Client: Which surface does this minibinder cover on its target, a flavodoxin domain-containing protein from Enterococcus?

The target sequence: MNDLVIYASKRGSTKEYAEAFARTQGFPILDYQELKQLDEVDRVFYFGSVYAGKLTGIEAVSKQLSPETEVAVISVGLTSGKDTEKLAEIQIGIQKEIPQAQMVHLRGRLSKEQLSFPEKMLLKILNKASNKGAETELNKAINEVMQAGKADFVQLDQVQMIQL

The starting binder: QRSRNFSPAARRLMRRLVREAMRIMRWYYPDAMSPEALRRLLEEAAAEVFEENEEELREWLERNR

Co-folded model of the target and the binder:
Amino acid sequence: MNDLVIYASKRGSTKEYAEAFARTQGFPILDYQELKQLDEVDRVFYFGSVYAGKLTGIEAVSKQLSPETEVAVISVGLTSGKDTEKLAEIQIGIQKEIPQAQMVHLRGRLSKEQLSFPEKMLLKILNKASNKGAETELNKAINEVMQAGKADFVQLDQVQMIQL
Amino acid sequence: QRSRNFSPAARRLMRRLVREAMRIMRWYYPDAMSPEALRRLLEEAAAEVFEENEEELREWLERNR
């Protein structure tokens, strides 16, 4: 059985999860941007950063997949695992591109030191605009980054729950 | 008008960030306000943030010309 781990990561926590999983399983691992041809791959474990409900790299990865390939999609983001409505929206978007995919969601990390200047400005804009809204997991994470320098929900041992 | 006091490069960045913020806020709060009202809120927030960070913004724009 030929297995492949693919990651599409902007900040590193998605890559950390993917590397931990690939190391534990002994699977080869690639950055999604290095994909060429997926000949003779039986199972793909695709770790993608999720951003406003959309998985990084999904269009590029889906073009390389055959319908016969078993696919696990591991979405990594700040969305809480208890937010079933938001997770369902993420799953719908994934299955629209990769109908055979099974989804696992893991929580990631956002740290101020890893943000570019435009990203810091975006976070400040969101913080200022949200100060009148009800508290959500997004608002909590933004406040934590602004006050403590990071919001870190990474638990690398959670890759053990990934199965096809 | 607060956005009229910014350079063309700063205004391009502001428009890009407002679009991104719109996408995020509409996903998390889809029914909280109309898209027009949300855009105005985010444009005001962006102008305020850019003014509060004006020196760093200028330095970043110069490095990334």

Consultant: Its two helices cover the target's helical stretch from F117 to A129, a patch around Y51 and K86, and an edge at T136 and L138. All structures and outcomes here are a model's predictions, not measurements.

Client: Round one is A9G. Binder A9, in the first helix, has no lasting contact with the target.

Consultant: Predicted affinity is about level, so the starting design remains the parent sequence, the best so far and the base for the next edit. Glycine makes no contact either.

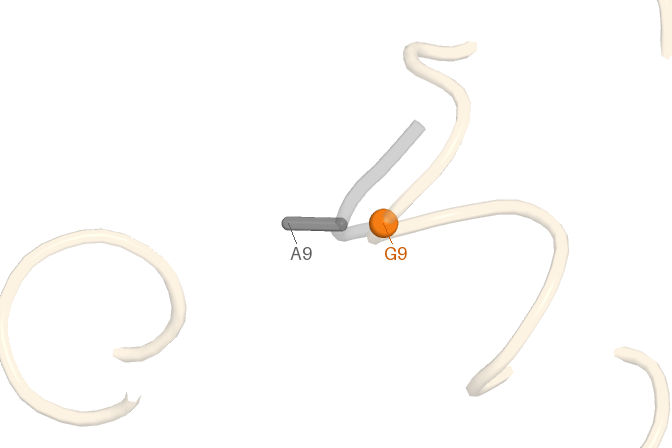
A9G, with the old side chain gray, the new one orange, and no target residue (blue in other close-ups) near enough to draw. Each close-up shows one of several predicted models, with close polar atoms joined by dashes; the text goes by what most predictions agree on, which may be fewer bonds.

Client: And A45I, where the second helix meets target K128?

Consultant: Predicted affinity rises, and A45I is kept. Isoleucine reaches target I125 and A129 as well as K128, while binder M25 gains target A129 and S130. The larger hydrophobic side chain probably fills space that alanine leaves empty.

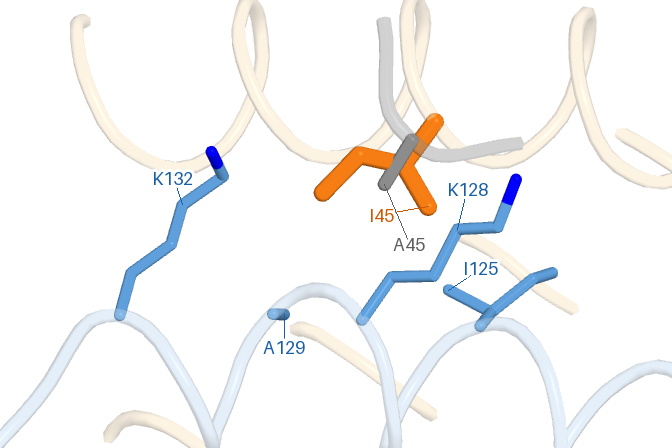
A45I beside target I125, K128, A129 and K132.

Client: E56K reverses a charge lying against target F117. What happens?

Consultant: It ranks about the same and is set aside. Lysine also touches F117, suggesting that this contact depends little on charge.

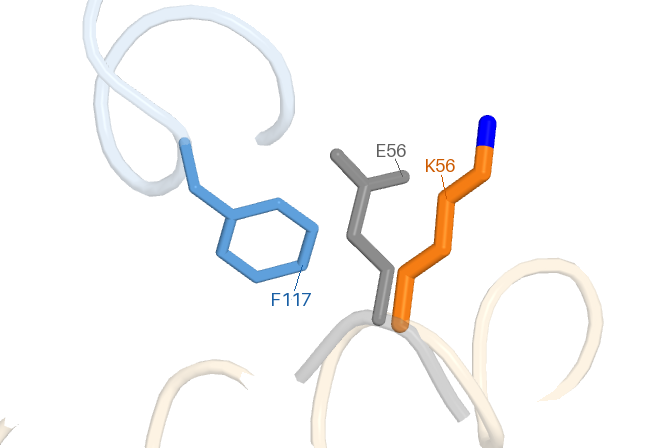
E56K with target F117.

Client: What about W60F? That tryptophan rests against target F117 and P118.

Consultant: The ranking holds steady, and W60 stays. Phenylalanine keeps both contacts, so a smaller aromatic ring seems sufficient.

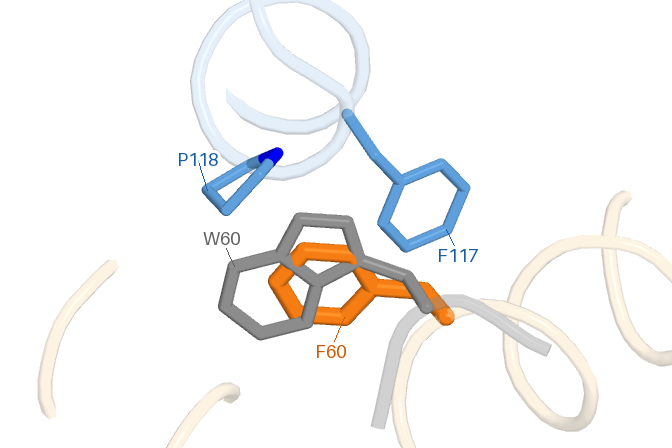
W60F near target F117 and P118.

Client: W27M replaces a first-helix tryptophan that touches target A52, G53, K86, E89 and I90, with a backbone hydrogen bond to K86.

Consultant: By the model, this design is less likely to bind, so W27 stays. Methionine finds no stable contact. A flexible chain probably cannot replace the broad ring that spans this patch.

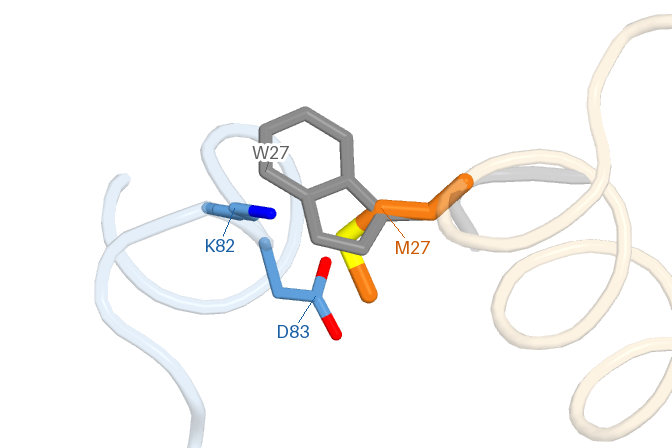
W27M with target K82 and D83, the old binder overlaid on the new pose.

Client: Next come N5D, M25V and E43Q. Only M25 contacts the target, at L126, A129 and S130.

Consultant: The trio scores below the parent sequence and is dropped. Valine only grazes L126, and binder Y29 loses target S130 and A134. Valine's shorter reach is a plausible cause, though the other edits may contribute.

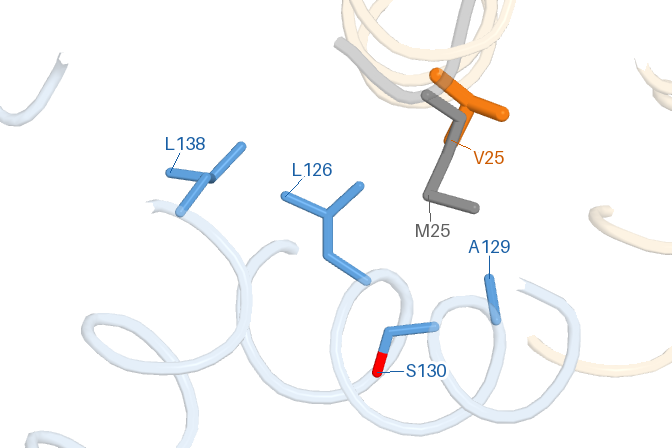
M25V among target L126, A129, S130 and L138.

Client: How about L17F, Y29F and A46G? L17 touches target P118, M121 and I125, and A46 also meets I125. Y29, in the binder's loop, touches target S130 and G133 and hydrogen-bonds to T136, N139 and the A134 backbone.

Consultant: Predicted affinity falls sharply, and none is kept. The binder shifts, F17 and G46 both lose target I125, and F29 lies against target L126, A129, S130 and N139 without those hydrogen bonds. The missing hydroxyl could matter, as could glycine loosening the helix, but their effects cannot be separated.

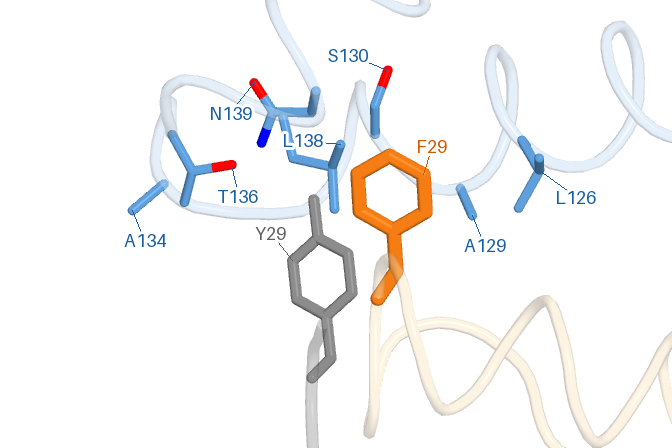
Y29F with target residues including S130, A134, T136 and N139.

Client: And A46I alone, at that same contact with target I125?

Consultant: It roughly ties with the parent sequence, which stands. Isoleucine still touches only I125, so the extra bulk apparently adds little.

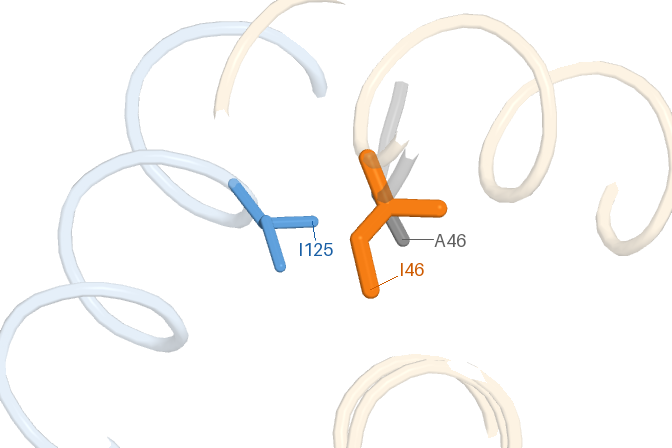
A46I beside target I125.

Client: R16Y changes a first-helix arginine that just brushes target P118.

Consultant: It ranks higher and joins the parent sequence. Tyrosine has no persistent target contact, and binder L17 loses target M121, so the contacts don't explain the gain.

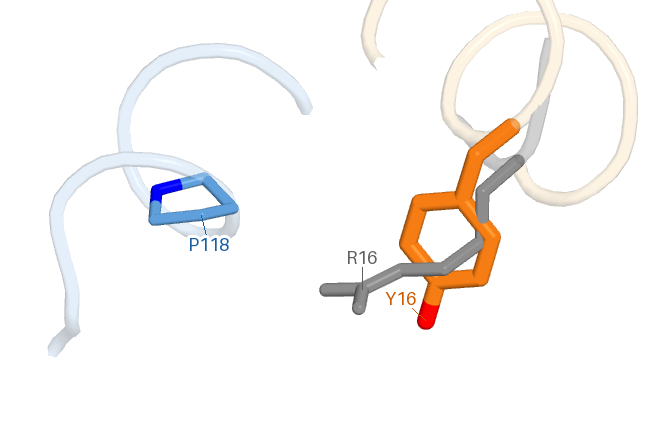
R16Y with target P118.

Client: What of Y28E, A32L and L41Y? Y28 touches target E137 and L138, A32 sits free in the loop, and L41 meets target K132.

Consultant: Predicted affinity rises, and all three carry forward. E28 hydrogen-bonds to target T136 and keeps L138, L32 reaches target K132, and Y41 lies against target A129 and K132. Binder Y29 gives up its own bond to T136. Fuller coverage of this edge may help, but no single edit can take the credit.

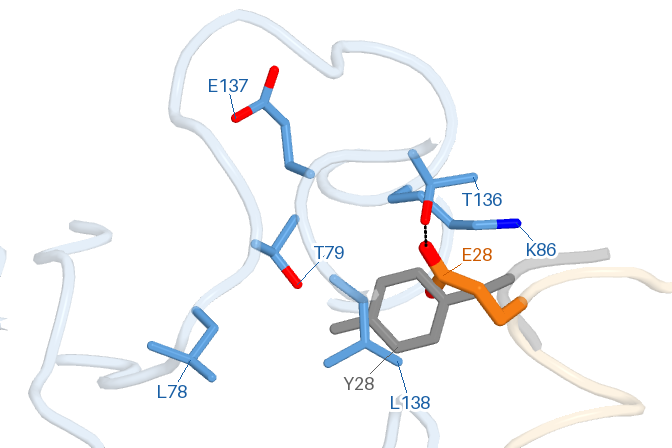
Y28E with target residues including K86, T136, E137 and L138.

Client: Now L17Y, W27D and N53H. L17 touches target P118 and I125, W27 spans its patch and hydrogen-bonds to target E89, and N53 touches target M121 and hydrogen-bonds to K124.

Consultant: This set ranks far lower and is discarded. Y17 adds contacts, including a hydrogen bond to the P118 backbone, while H53 keeps its neighbors but loses its bond. D27 forms a salt bridge with target K86 but sits near the like-charged E89, and binder E20 loses target Y51. Removing the tryptophan is a likely contributor, given W27M.

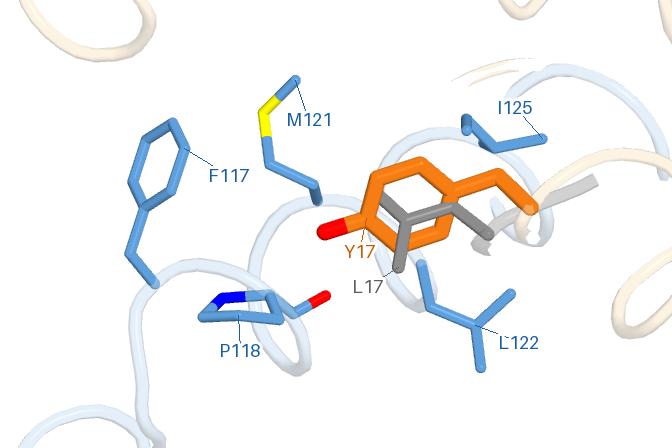
L17Y among target F117, P118, M121, L122 and I125.

Client: How do L13K, P30T and E48D fare? L13 rests on target P118, P30 skims target K86, and E48 forms a salt bridge with target K128.

Consultant: The model makes binding much less likely, so the parent sequence stands. K13 still meets P118, T30 has no contact, and the shorter D48 loses the bridge. Binder E20 and I24 both lose target Y51, so the binder may be seated differently, though which edit is responsible is unclear.

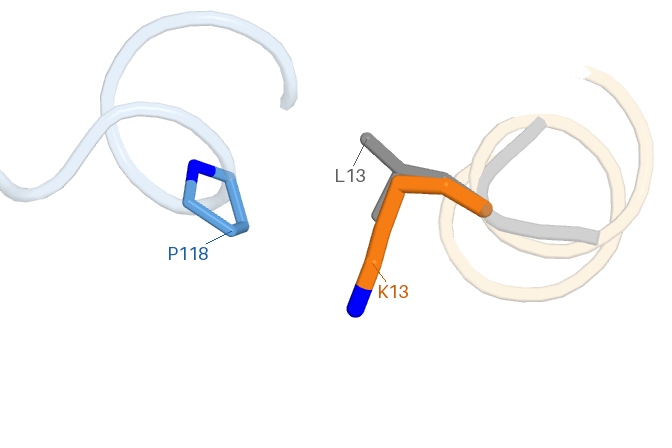
L13K beside target P118, the old binder overlaid on the new pose.

Client: And S3E, A9G and E51A, at positions that don't engage the target?

Consultant: Predicted affinity is essentially unchanged, and they are left out. The new residues also stay clear of the target, which probably explains the tolerance.

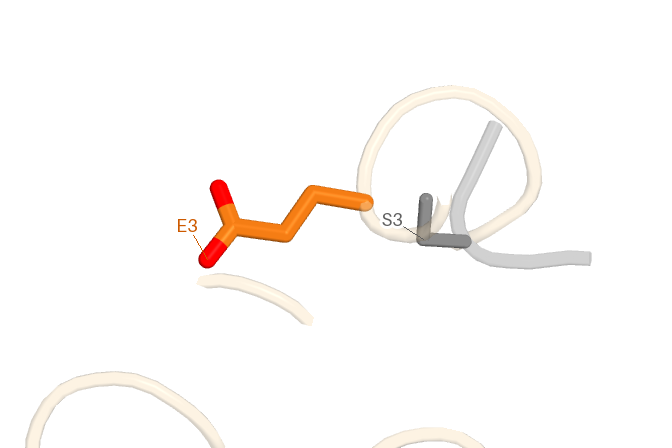
S3E, with no target residue close enough to draw.

Client: Y41Q removes the ring lying against target A129 and K132.

Consultant: It scores about even, and Y41 stays. Glutamine keeps K132 but not A129, and binder L32 loses K132. The ring therefore seems dispensable.

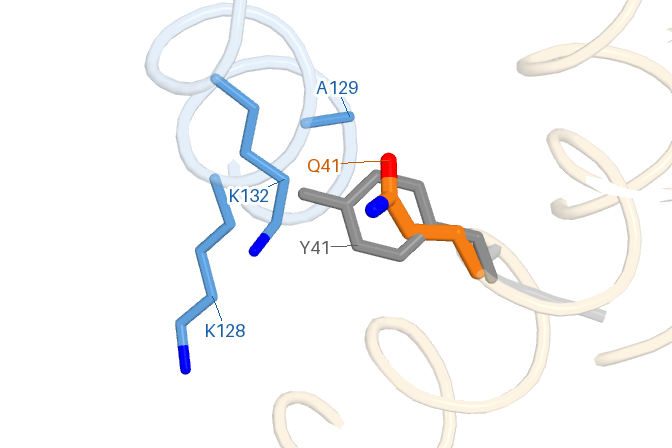
Y41Q near target K128, A129 and K132.

Client: What about R23A? The arginine lightly brushes target Y51 and A52.

Consultant: The rank hardly moves, so R23 remains. Alanine still grazes A52, and the long charged side chain apparently contributes little.

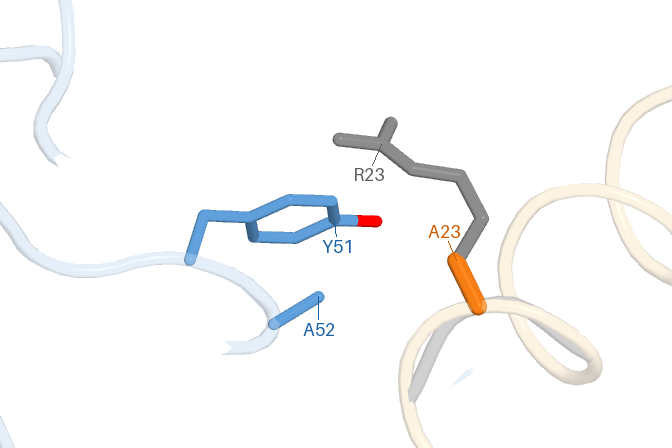
R23A with target Y51 and A52.

Client: Next are E20R, L32N and I45L. E20 hydrogen-bonds to target Y51 and touches L122, L32 meets target K132, and I45 contacts target I125, K128 and A129.

Consultant: Predicted affinity falls, and the edits are dropped. R20 keeps only L122, N32 loses its contact, and L45 misses I125. Either the lost Y51 bond or leucine's different branching could be responsible, as could the loop edit.

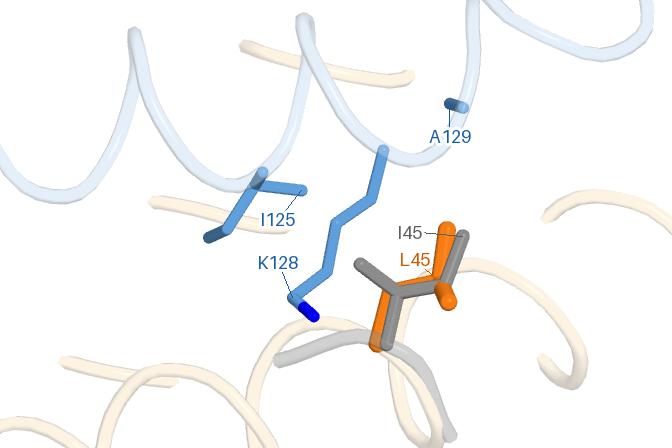
I45L beside target I125, K128 and A129.

Client: And E48Q, at the salt bridge with target K128?

Consultant: It ranks alongside the parent sequence and isn't adopted. Glutamine only skims K128, so this bridge seems optional, perhaps because binder E52 also pairs with that lysine.

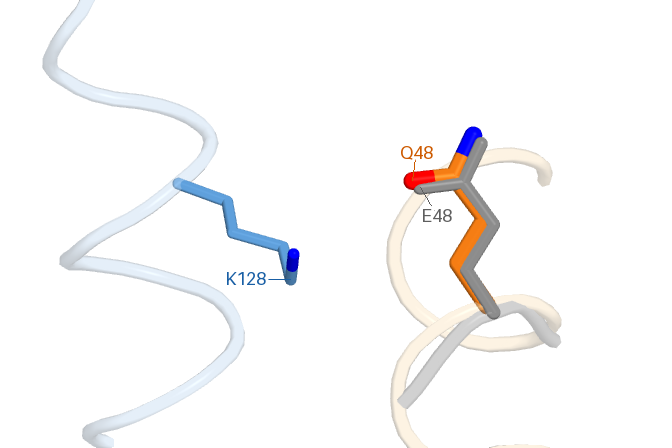
E48Q with target K128.

Client: Which design is best overall?

Consultant: The one carrying R16Y, Y28E, A32L, L41Y and A45I. It scores far above the start, with a confidently predicted interface.

Its sequence: QRSRNFSPAARRLMRYLVREAMRIMRWEYPDLMSPEALRRYLEEIAAEVFEENEEELREWLERNR

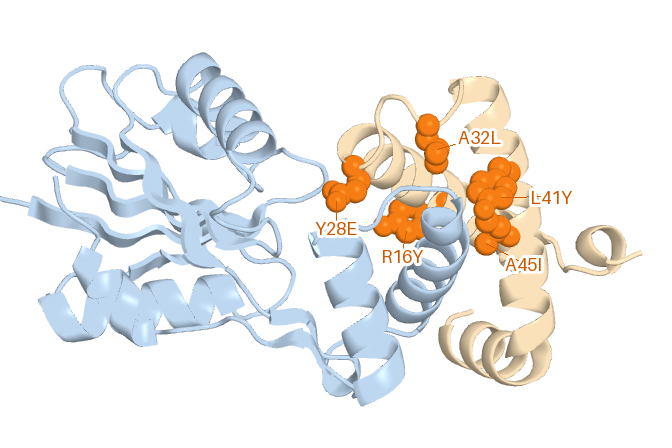
The final complex, with the target pale blue, the binder pale orange, and side chains that differ from the start as orange spheres.

Client: So what does this target want from a binder?

Consultant: The predictions favor hydrophobic coverage of the target helix from F117 to A129, supplied by binder L13, L17, I24, M25, I45, V49 and an aromatic ring at 60. Single edits support isoleucine over alanine at 45, tryptophan at 27 against the target's A52 and K86 patch, and tyrosine at 16, for no evident reason.

Combined edits suggest, less firmly, keeping methionine's reach at 25 and hydrogen-bonding side chains at the edges: binder E20 for target Y51, E28 for target T136, and Y29 for target A134 and N139. Binder positions 9, 23, 41, 48 and 56 tolerate the substitutions tried, and 46 accepts alanine or isoleucine.

The predictions disfavor replacing W27 with methionine or aspartate, and combinations that shorten M25, strip Y29 of its hydrogen bonds or pull the binder away from target Y51.